Mutating a nanobody against a Paenibacillus nucleotidyltransferase domain-containing protein

Target sequence: MSIEESIIRQLSSHTYFNCEKLFIRGSYAFNLQNQYSDFDILVVSDDFIDLDIVTRKRILLKSLGENVEIKVDAICLSQKEYSYIFKISTDDSLNELKEVSL

Starting nanobody: QVQLVESGGGSVQAGGSLRLSCAASGSTSRIRITGWYRQAPGKQRELVAAILRRGLITYADFVKGRFTISRDNAKNTVYLQMNSLKPEDTAVYYCKALARSPYDPTEYYRYWGQGTQVTVSS

In silico complex, binder last:
Amino acid sequence: MSIEESIIRQLSSHTYFNCEKLFIRGSYAFNLQNQYSDFDILVVSDDFIDLDIVTRKRILLKSLGENVEIKVDAICLSQKEYSYIFKISTDDSLNELKEVSL
Amino acid sequence: QVQLVESGGGSVQAGGSLRLSCAASGSTSRIRITGWYRQAPGKQRELVAAILRRGLITYADFVKGRFTISRDNAKNTVYLQMNSLKPEDTAVYYCKALARSPYDPTEYYRYWGQGTQVTVSS
């Protein structure tokens, strides 16, 4: 099972939080990864409203479990935060996201 | 209107216990009590414990197993059991709730309780 498939399976269960959107970023989004690449993701959930960055990441990592063997680097946003970033972002930053069907 | 009513605060000696309660009153069908925050004098309000929509519980690192958050859905009440209290736990404790706006599905109304003082003497 690929790292992408494993993450999709774990987040699609909604066991720990409602993962509303998932994007892959960085080298994995464009098949440029090597054995040292972090797995970069962007996760959207309204469960993150008014939680700080550390708490959001703790929730996400708990949802991914301790079986994830590579380093996952995550940006965790509420839906409103995601919409704001999307509104102000340049085309270049948006073109670097690969949305994953959940 | 929705109101959050906190109770159970007070003064206790270090090592003691308190149980805080937060009850939602009013039209509560869309409101979710999300957890507890605290604010000590001269400090910013900080998360203590949260319950997510699916029931996952998360605690701030400083809790270190001493506090337990729980929910009684029948009473629409959330509790914070605080054990092994330390002087640094002295603060005003607030419960918080969210309600999805009926006018904009991307918006939430935020509700805070009035706060309950917890004082832990050495």
């Amino acid at each position: 099972m690929s790292i992408e498939e494993s993450i999709i399976r774990q987040l699609s269960s909604h066991t720990y939080f409602n993962c509303e959107k998932l994007f892959i970023r960085g080298s994995y989004a464009f098949n440029l990864q090597n054995q040292y690449s972090d797995f970069d993701i962007l996760v959207v959930s309204d469960d993150f409203i008014d939680l700080d960055i550390v708490t959001r990441k703790r929730i996400l990592l708990k949802s991914l479990g301790e079986n994830v063997e590579i380093k996952v680097d995550a940006i965790c946003l509420s839906q409103k935060e995601y919409s704001y970033i999307f509104k102000i972002s340049t085309d270049d930053s948006l073109n670097e996201l690969k949305e994953v069907s959940l | 209107q929705v109101q959050l009513v906190e109770s159970g605060g007070g003064s206790v000696q270090a090592g003691g216990s308190l149980r805080l309660s937060c009850a939602a009153s009013g039209s509560t069908s869309r409101i979710r009590i999300t957890g507890w925050y605290r604010q000590a004098p001269g400090k910013q309000r900080e998360l203590v414990a949260a319950i997510l929509r699916r029931g996952l519980i998360t605690y701030a690192d400083f809790v270190k197993g001493r506090f337990t958050i729980s929910r009684d859905n029948a009473k629409n009440t959330v509790y914070l059991q605080m054990n092994s209290l330390k002087p640094e736990d002295t603060a005003v404790y607030y419960c918080k709730a969210l309600a999805r706006s009926p006018y904009d599905p991307t918006e939430y109304y935020r509700y805070w309780g009035q706060g309950t003082q917890v004082t832990v003497s050495s």

The site on this Paenibacillus protein combines acidic residues (Glu20, Asp46, Asp47, Asp50), nonpolar and aromatic ones (Tyr16, Phe17, Ile49, Leu51, Ile59), and the basic Arg58 and Lys80. The nanobody initially meets it through CDR2, CDR3 and a few framework residues. Numbering is sequential along each chain, and residues belong to the nanobody unless marked as the target's.

All structures and binding outcomes here are computed, and none is measured. Each round is compared with the working design, the best so far, and its mutations are dropped unless stated otherwise.

1. What do Leu56Val and Tyr108Met do to the starting design? Predicted affinity decreases sharply. Leu56 in CDR2 rests against target Tyr16, Ile59 and Lys62, while Tyr108 in CDR3 covers target Asp46 and Ile49. The mutant cannot be placed reliably. Valine's shorter reach, the missing aromatic ring or both could be responsible.

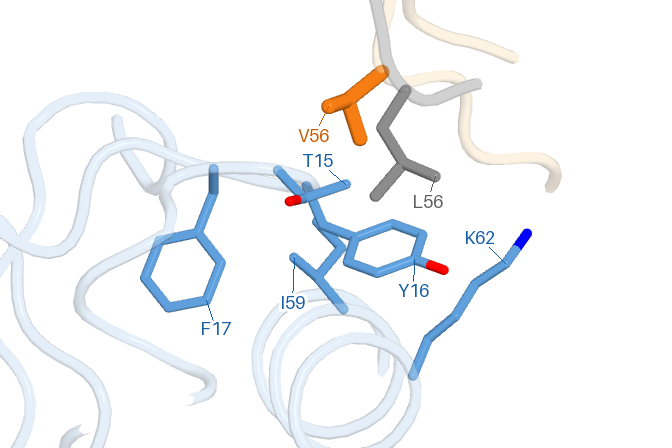
Leu56Val overlaid on the earlier pose, with the old side chain gray, the new one orange, and target residues including Tyr16, Ile59 and Lys62 blue. Only one of the repeated predictions is pictured each time, with dashes for its possible hydrogen bonds; the text counts only contacts that most of the models share.

2. How does Leu52Ser with Leu56Thr fare? It ranks far worse. Leu52 lies against target Asp47 and Ile59, sharing the latter with Leu56. No dependable pose emerges, but two small polar side chains in CDR2 would probably cover this partly nonpolar patch poorly.

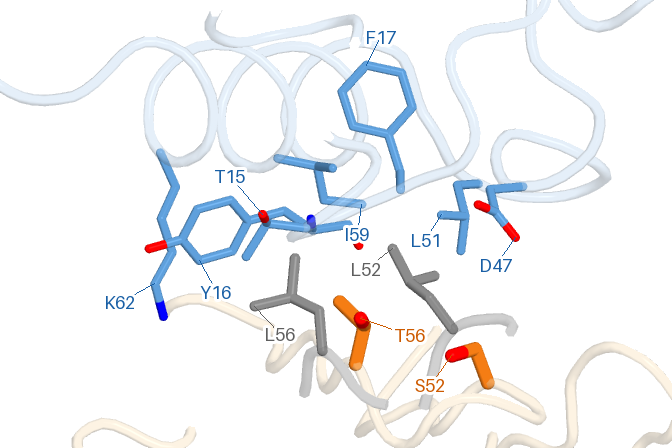
Leu52Ser and Leu56Thr overlaid on the earlier pose, near target Tyr16, Asp47 and Ile59.

3. What about Tyr108Lys alone? The mutant is much less likely to bind, by the model, and its placement is uncertain. Lysine could in principle pair with target Asp46, so the result suggests that tyrosine's broad contact with target Asp46 and Ile49 is worth more than an added charge.

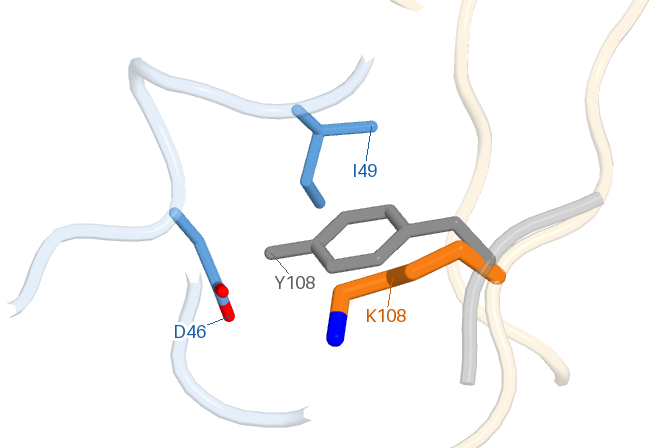
Tyr108Lys overlaid on the earlier pose, beside target Asp46 and Ile49.

4. Does Arg53Lys with Leu98Val change the ranking? It stays about level, and the starting design remains. Arg53 in CDR2 touches target Asn18 and forms salt bridges with target Glu20 and Asp47, whereas lysine finds no lasting partner. In CDR3, valine preserves Leu98's contact with target Ile49. New contacts, such as Ile33 against target Asp47, may offset the losses.

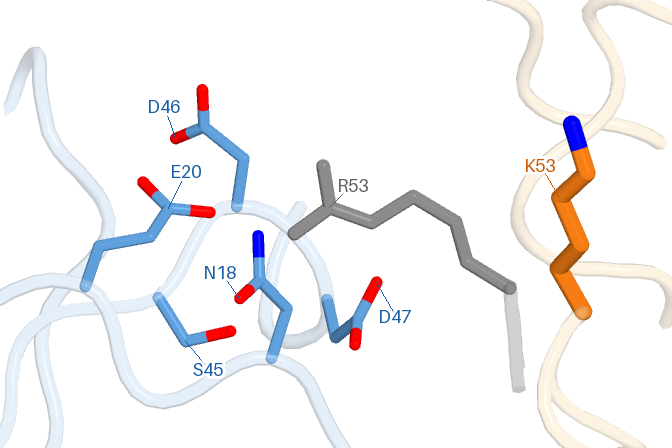
Arg53Lys near target Asn18, Glu20 and Asp47.

5. What follows from Thr58Trp and Leu98Ala? The pair scores far below the working design. Thr58 in CDR2 only grazes target Thr55, Arg58 and Ile59, and Leu98 meets target Ile49. Tryptophan may be too bulky, or alanine too short, but the mutant has no trustworthy pose to help distinguish these explanations.

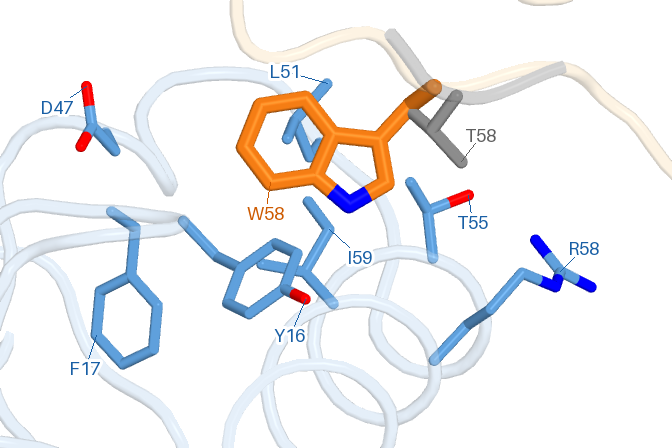
Thr58Trp overlaid on the earlier pose, near target Thr55, Arg58 and Ile59.

6. How do Arg54Lys and Leu56Met, both in CDR2, compare? They rank better and enter the working design. Arg54 contacts target Tyr16 and Phe17 and hydrogen-bonds to target Asn18, while lysine lies against target His14 and Phe17. Methionine keeps leucine's partners, target Tyr16, Ile59 and Lys62. These flexible chains may fit more comfortably, but some framework contacts disappear, and the contacts neither clearly explain the gain nor assign it to one mutation.

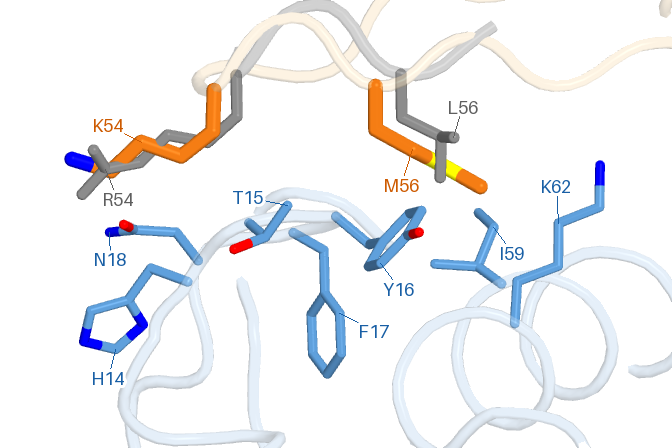
Arg54Lys and Leu56Met among target His14, Tyr16, Phe17, Asn18, Ile59 and Lys62.

7. What happens with Met56Asn? Predicted affinity decreases steeply, and the model settles on no reliable arrangement. A short polar amide is probably a poor substitute for methionine against target Tyr16, Ile59 and the hydrocarbon stem of target Lys62.

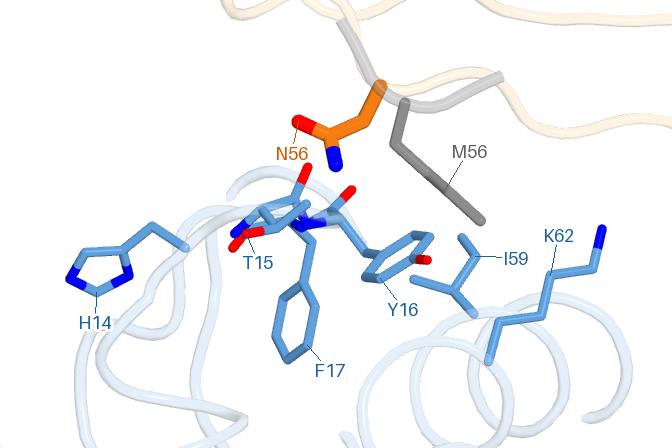
Met56Asn overlaid on the earlier pose, near target Tyr16, Ile59 and Lys62.

8. And with Met56Gly? It outperforms the working design in silico and is kept. Methionine's side-chain contacts give way to a hydrogen bond between the backbones of Gly56 and target Tyr16. Elsewhere, Arg32 takes over the salt bridge to target Glu20 from Arg53, Ile33 meets target Asp47, and Thr58 meets target Thr55. Glycine's small size and conformational freedom may allow a close backbone approach that asparagine does not.

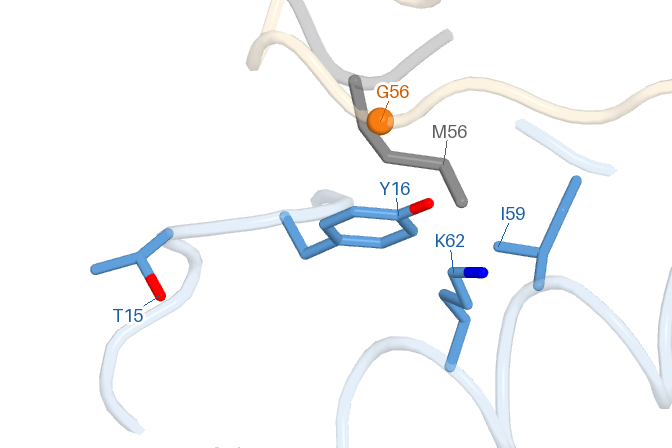
Met56Gly beside target Thr15, Tyr16, Ile59 and Lys62.

9. Where does Arg32Val with Thr58Gly land? It scores far below the working design. Arg32 in CDR1 forms salt bridges with target Glu20 and Asp47, and Thr58 sits against target Thr55 and Ile59. The mutant's pose is unresolved. Valine has no charge and glycine no side chain, so either loss could matter.

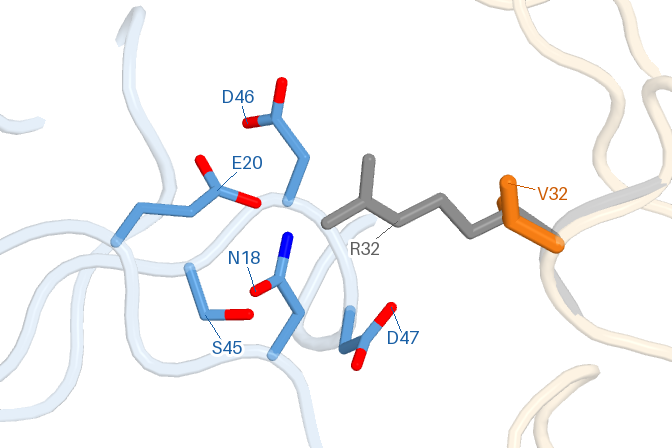
Arg32Val overlaid on the earlier pose, near target Glu20, Asp46 and Asp47.

10. What is the effect of Ile33Arg and Pro102Glu? Predicted affinity increases, and both are carried forward. Ile33 in CDR1 simply touches target Asp47, whereas arginine hydrogen-bonds to the backbone of target Asp47 and Ile49 and leans on target Leu51. Position 102 in CDR3 has no persistent target contact before or after. Arg33 is therefore the likelier contributor, though this round does not isolate it.

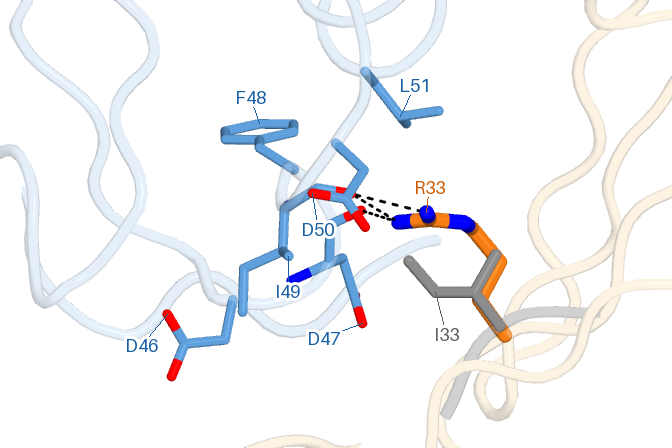
Ile33Arg beside target Asp47, Ile49 and Leu51.

11. What does Arg33Lys do? It ranks far worse, with no credible pose. Since the charge is unchanged, arginine's shape seems to matter. Its longer side chain ends in a flat guanidinium group that can donate hydrogen bonds to the backbone at both target Asp47 and Ile49, a span lysine may not manage.

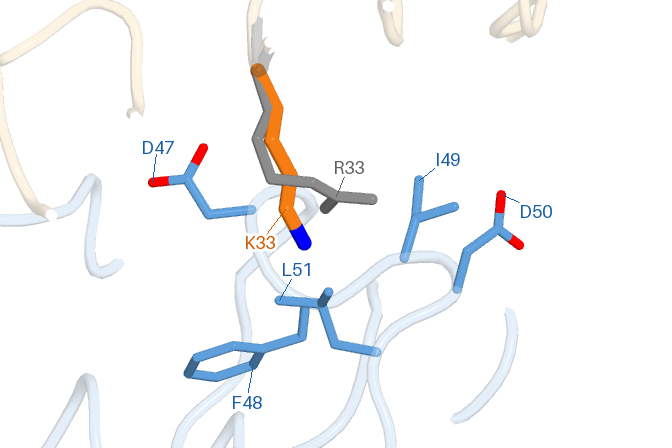
Arg33Lys overlaid on the earlier pose, near target Asp47, Ile49 and Leu51.

12. How about Arg33His with Leu98Gly? The pair underperforms heavily in silico. Histidine only brushes target Asp47, Ile49 and Asp50, without arginine's backbone hydrogen bonds, and glycine gives up Leu98's contact with target Ile49. Both mutations withdraw contacts from the same stretch, and a new salt bridge from Arg100 to target Asp46 apparently cannot compensate.

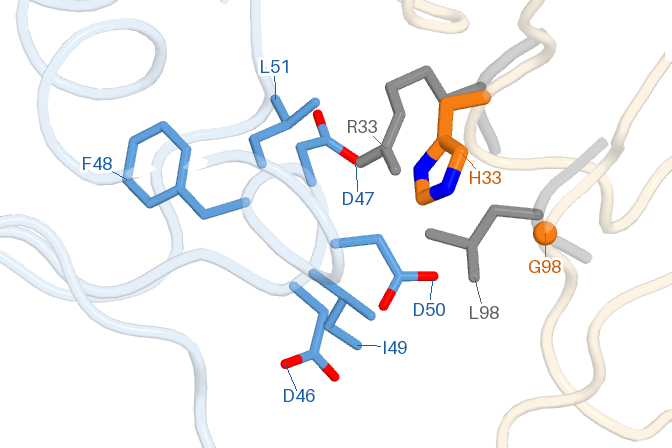
Arg33His and Leu98Gly near target Asp47, Ile49 and Asp50.

13. What comes of Gly56Val and Thr58Leu? By the model, this mutant is far less likely to bind. Valine touches target Tyr16 but loses glycine's backbone hydrogen bond. Leucine keeps target Ile59 and trades target Thr55 for Leu51. Arg32 also loses its salt bridge to target Glu20, suggesting that added bulk in CDR2 disturbs the fit of CDR1.

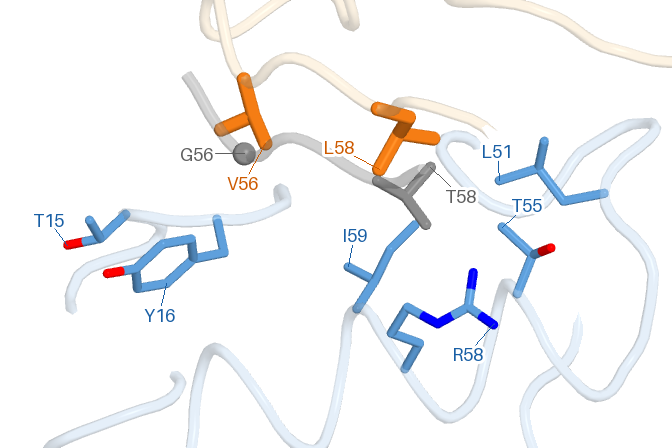
Gly56Val and Thr58Leu among target Tyr16, Leu51, Thr55 and Ile59.

14. How does Gly56Tyr with Tyr59Trp perform? It ranks far worse. Tyr56 lies against target Tyr16 and Ile59 in place of glycine's backbone bond, and Arg32 loses packing against target Asp46 and Asp47. Position 59 keeps its backbone hydrogen bond to target Arg58, which points tentatively to position 56 as the cause.

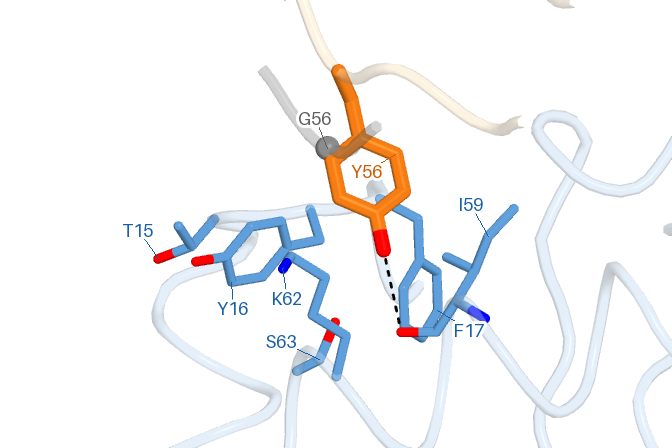
Gly56Tyr near target Tyr16, Phe17 and Ile59.

15. What if Gly56Asp accompanies Ile57Gly? Predicted affinity decreases greatly. Positions 56 and 57 both lose their backbone hydrogen bonds to target Tyr16. Aspartate instead touches target Tyr16 and Lys62 without forming a salt bridge, and the Gly57 backbone bonds to target Lys62. Leu52 also leaves target Phe17 and Asp47, so CDR2 seems to settle into a less favorable position.

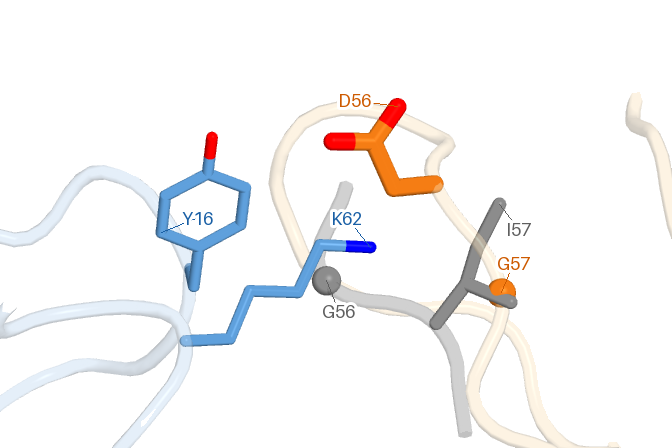
Gly56Asp and Ile57Gly beside target Tyr16 and Lys62, with the earlier nanobody overlaid on the new pose.

16. What results from Arg32Lys? It scores far below the working design. Arginine bridges target Glu20 and Asp47 and touches target Asp46, while lysine holds no stable contact. Arg53 regains its salt bridge to target Glu20 without rescuing the ranking. Arginine's reach and broad charged tip probably suit this acidic cluster better than a single amino group.

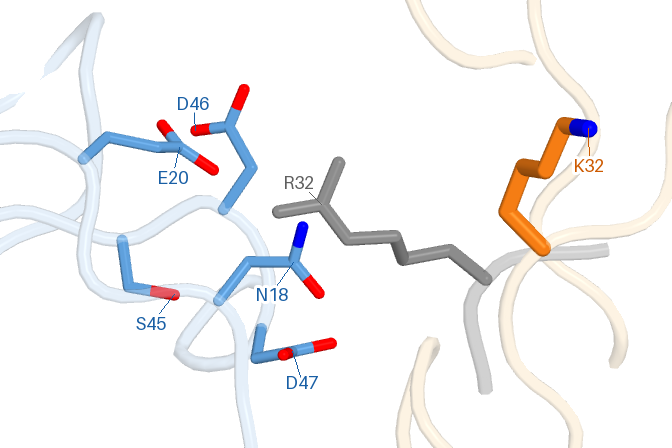
Arg32Lys near target Glu20, Asp46 and Asp47.

The best design is the one from round 10, carrying Ile33Arg, Arg54Lys, Leu56Gly and Pro102Glu relative to the start. It ranks far better than the starting nanobody, and its interface is predicted with moderate confidence.

Final sequence: QVQLVESGGGSVQAGGSLRLSCAASGSTSRIRRTGWYRQAPGKQRELVAAILRKGGITYADFVKGRFTISRDNAKNTVYLQMNSLKPEDTAVYYCKALARSEYDPTEYYRYWGQGTQVTVSS

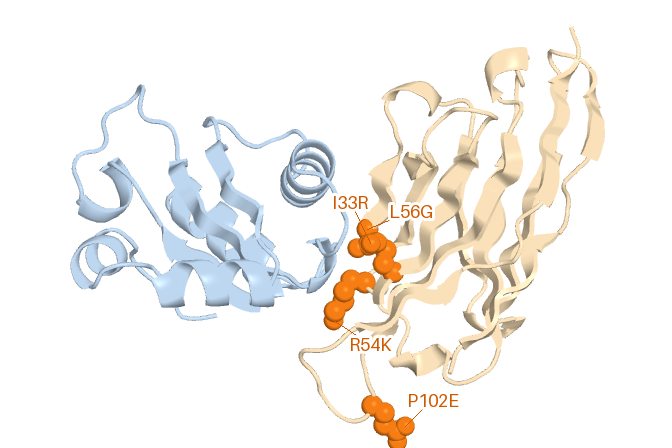
The final complex, with the target pale blue, the nanobody pale orange, and side chains that differ from the start as orange spheres.

The predictions favor arginine at both 32 and 33 in CDR1, the first pairing with target Glu20 and Asp47 and the second bonding to the backbone of target Asp47 and Ile49. In CDR2 they favor glycine at 56, with the backbone at 56 and 57 bonded to target Tyr16. Around it, Leu52 covers target Phe17 and Ile59, Lys54 lies along target His14 and Phe17, and a compact Thr58 meets target Thr55 and Ile59.

In CDR3, the preferred design sets an aliphatic residue at 98 and tyrosine at 108 against target Ile49. It also retains salt bridges that no round tests directly: Lys96 and Arg110 with target Asp50, Glu107 with target Lys80, and framework Asp61 with target Arg58.

The predictions argue most directly against lysine at 32, 33 or 108 and asparagine at 56. With less certainty, because the mutations come in pairs, they also discourage restoring a side chain at 56, making 52 small and polar, enlarging or removing the side chain at 58, and trimming 98 to alanine or glycine.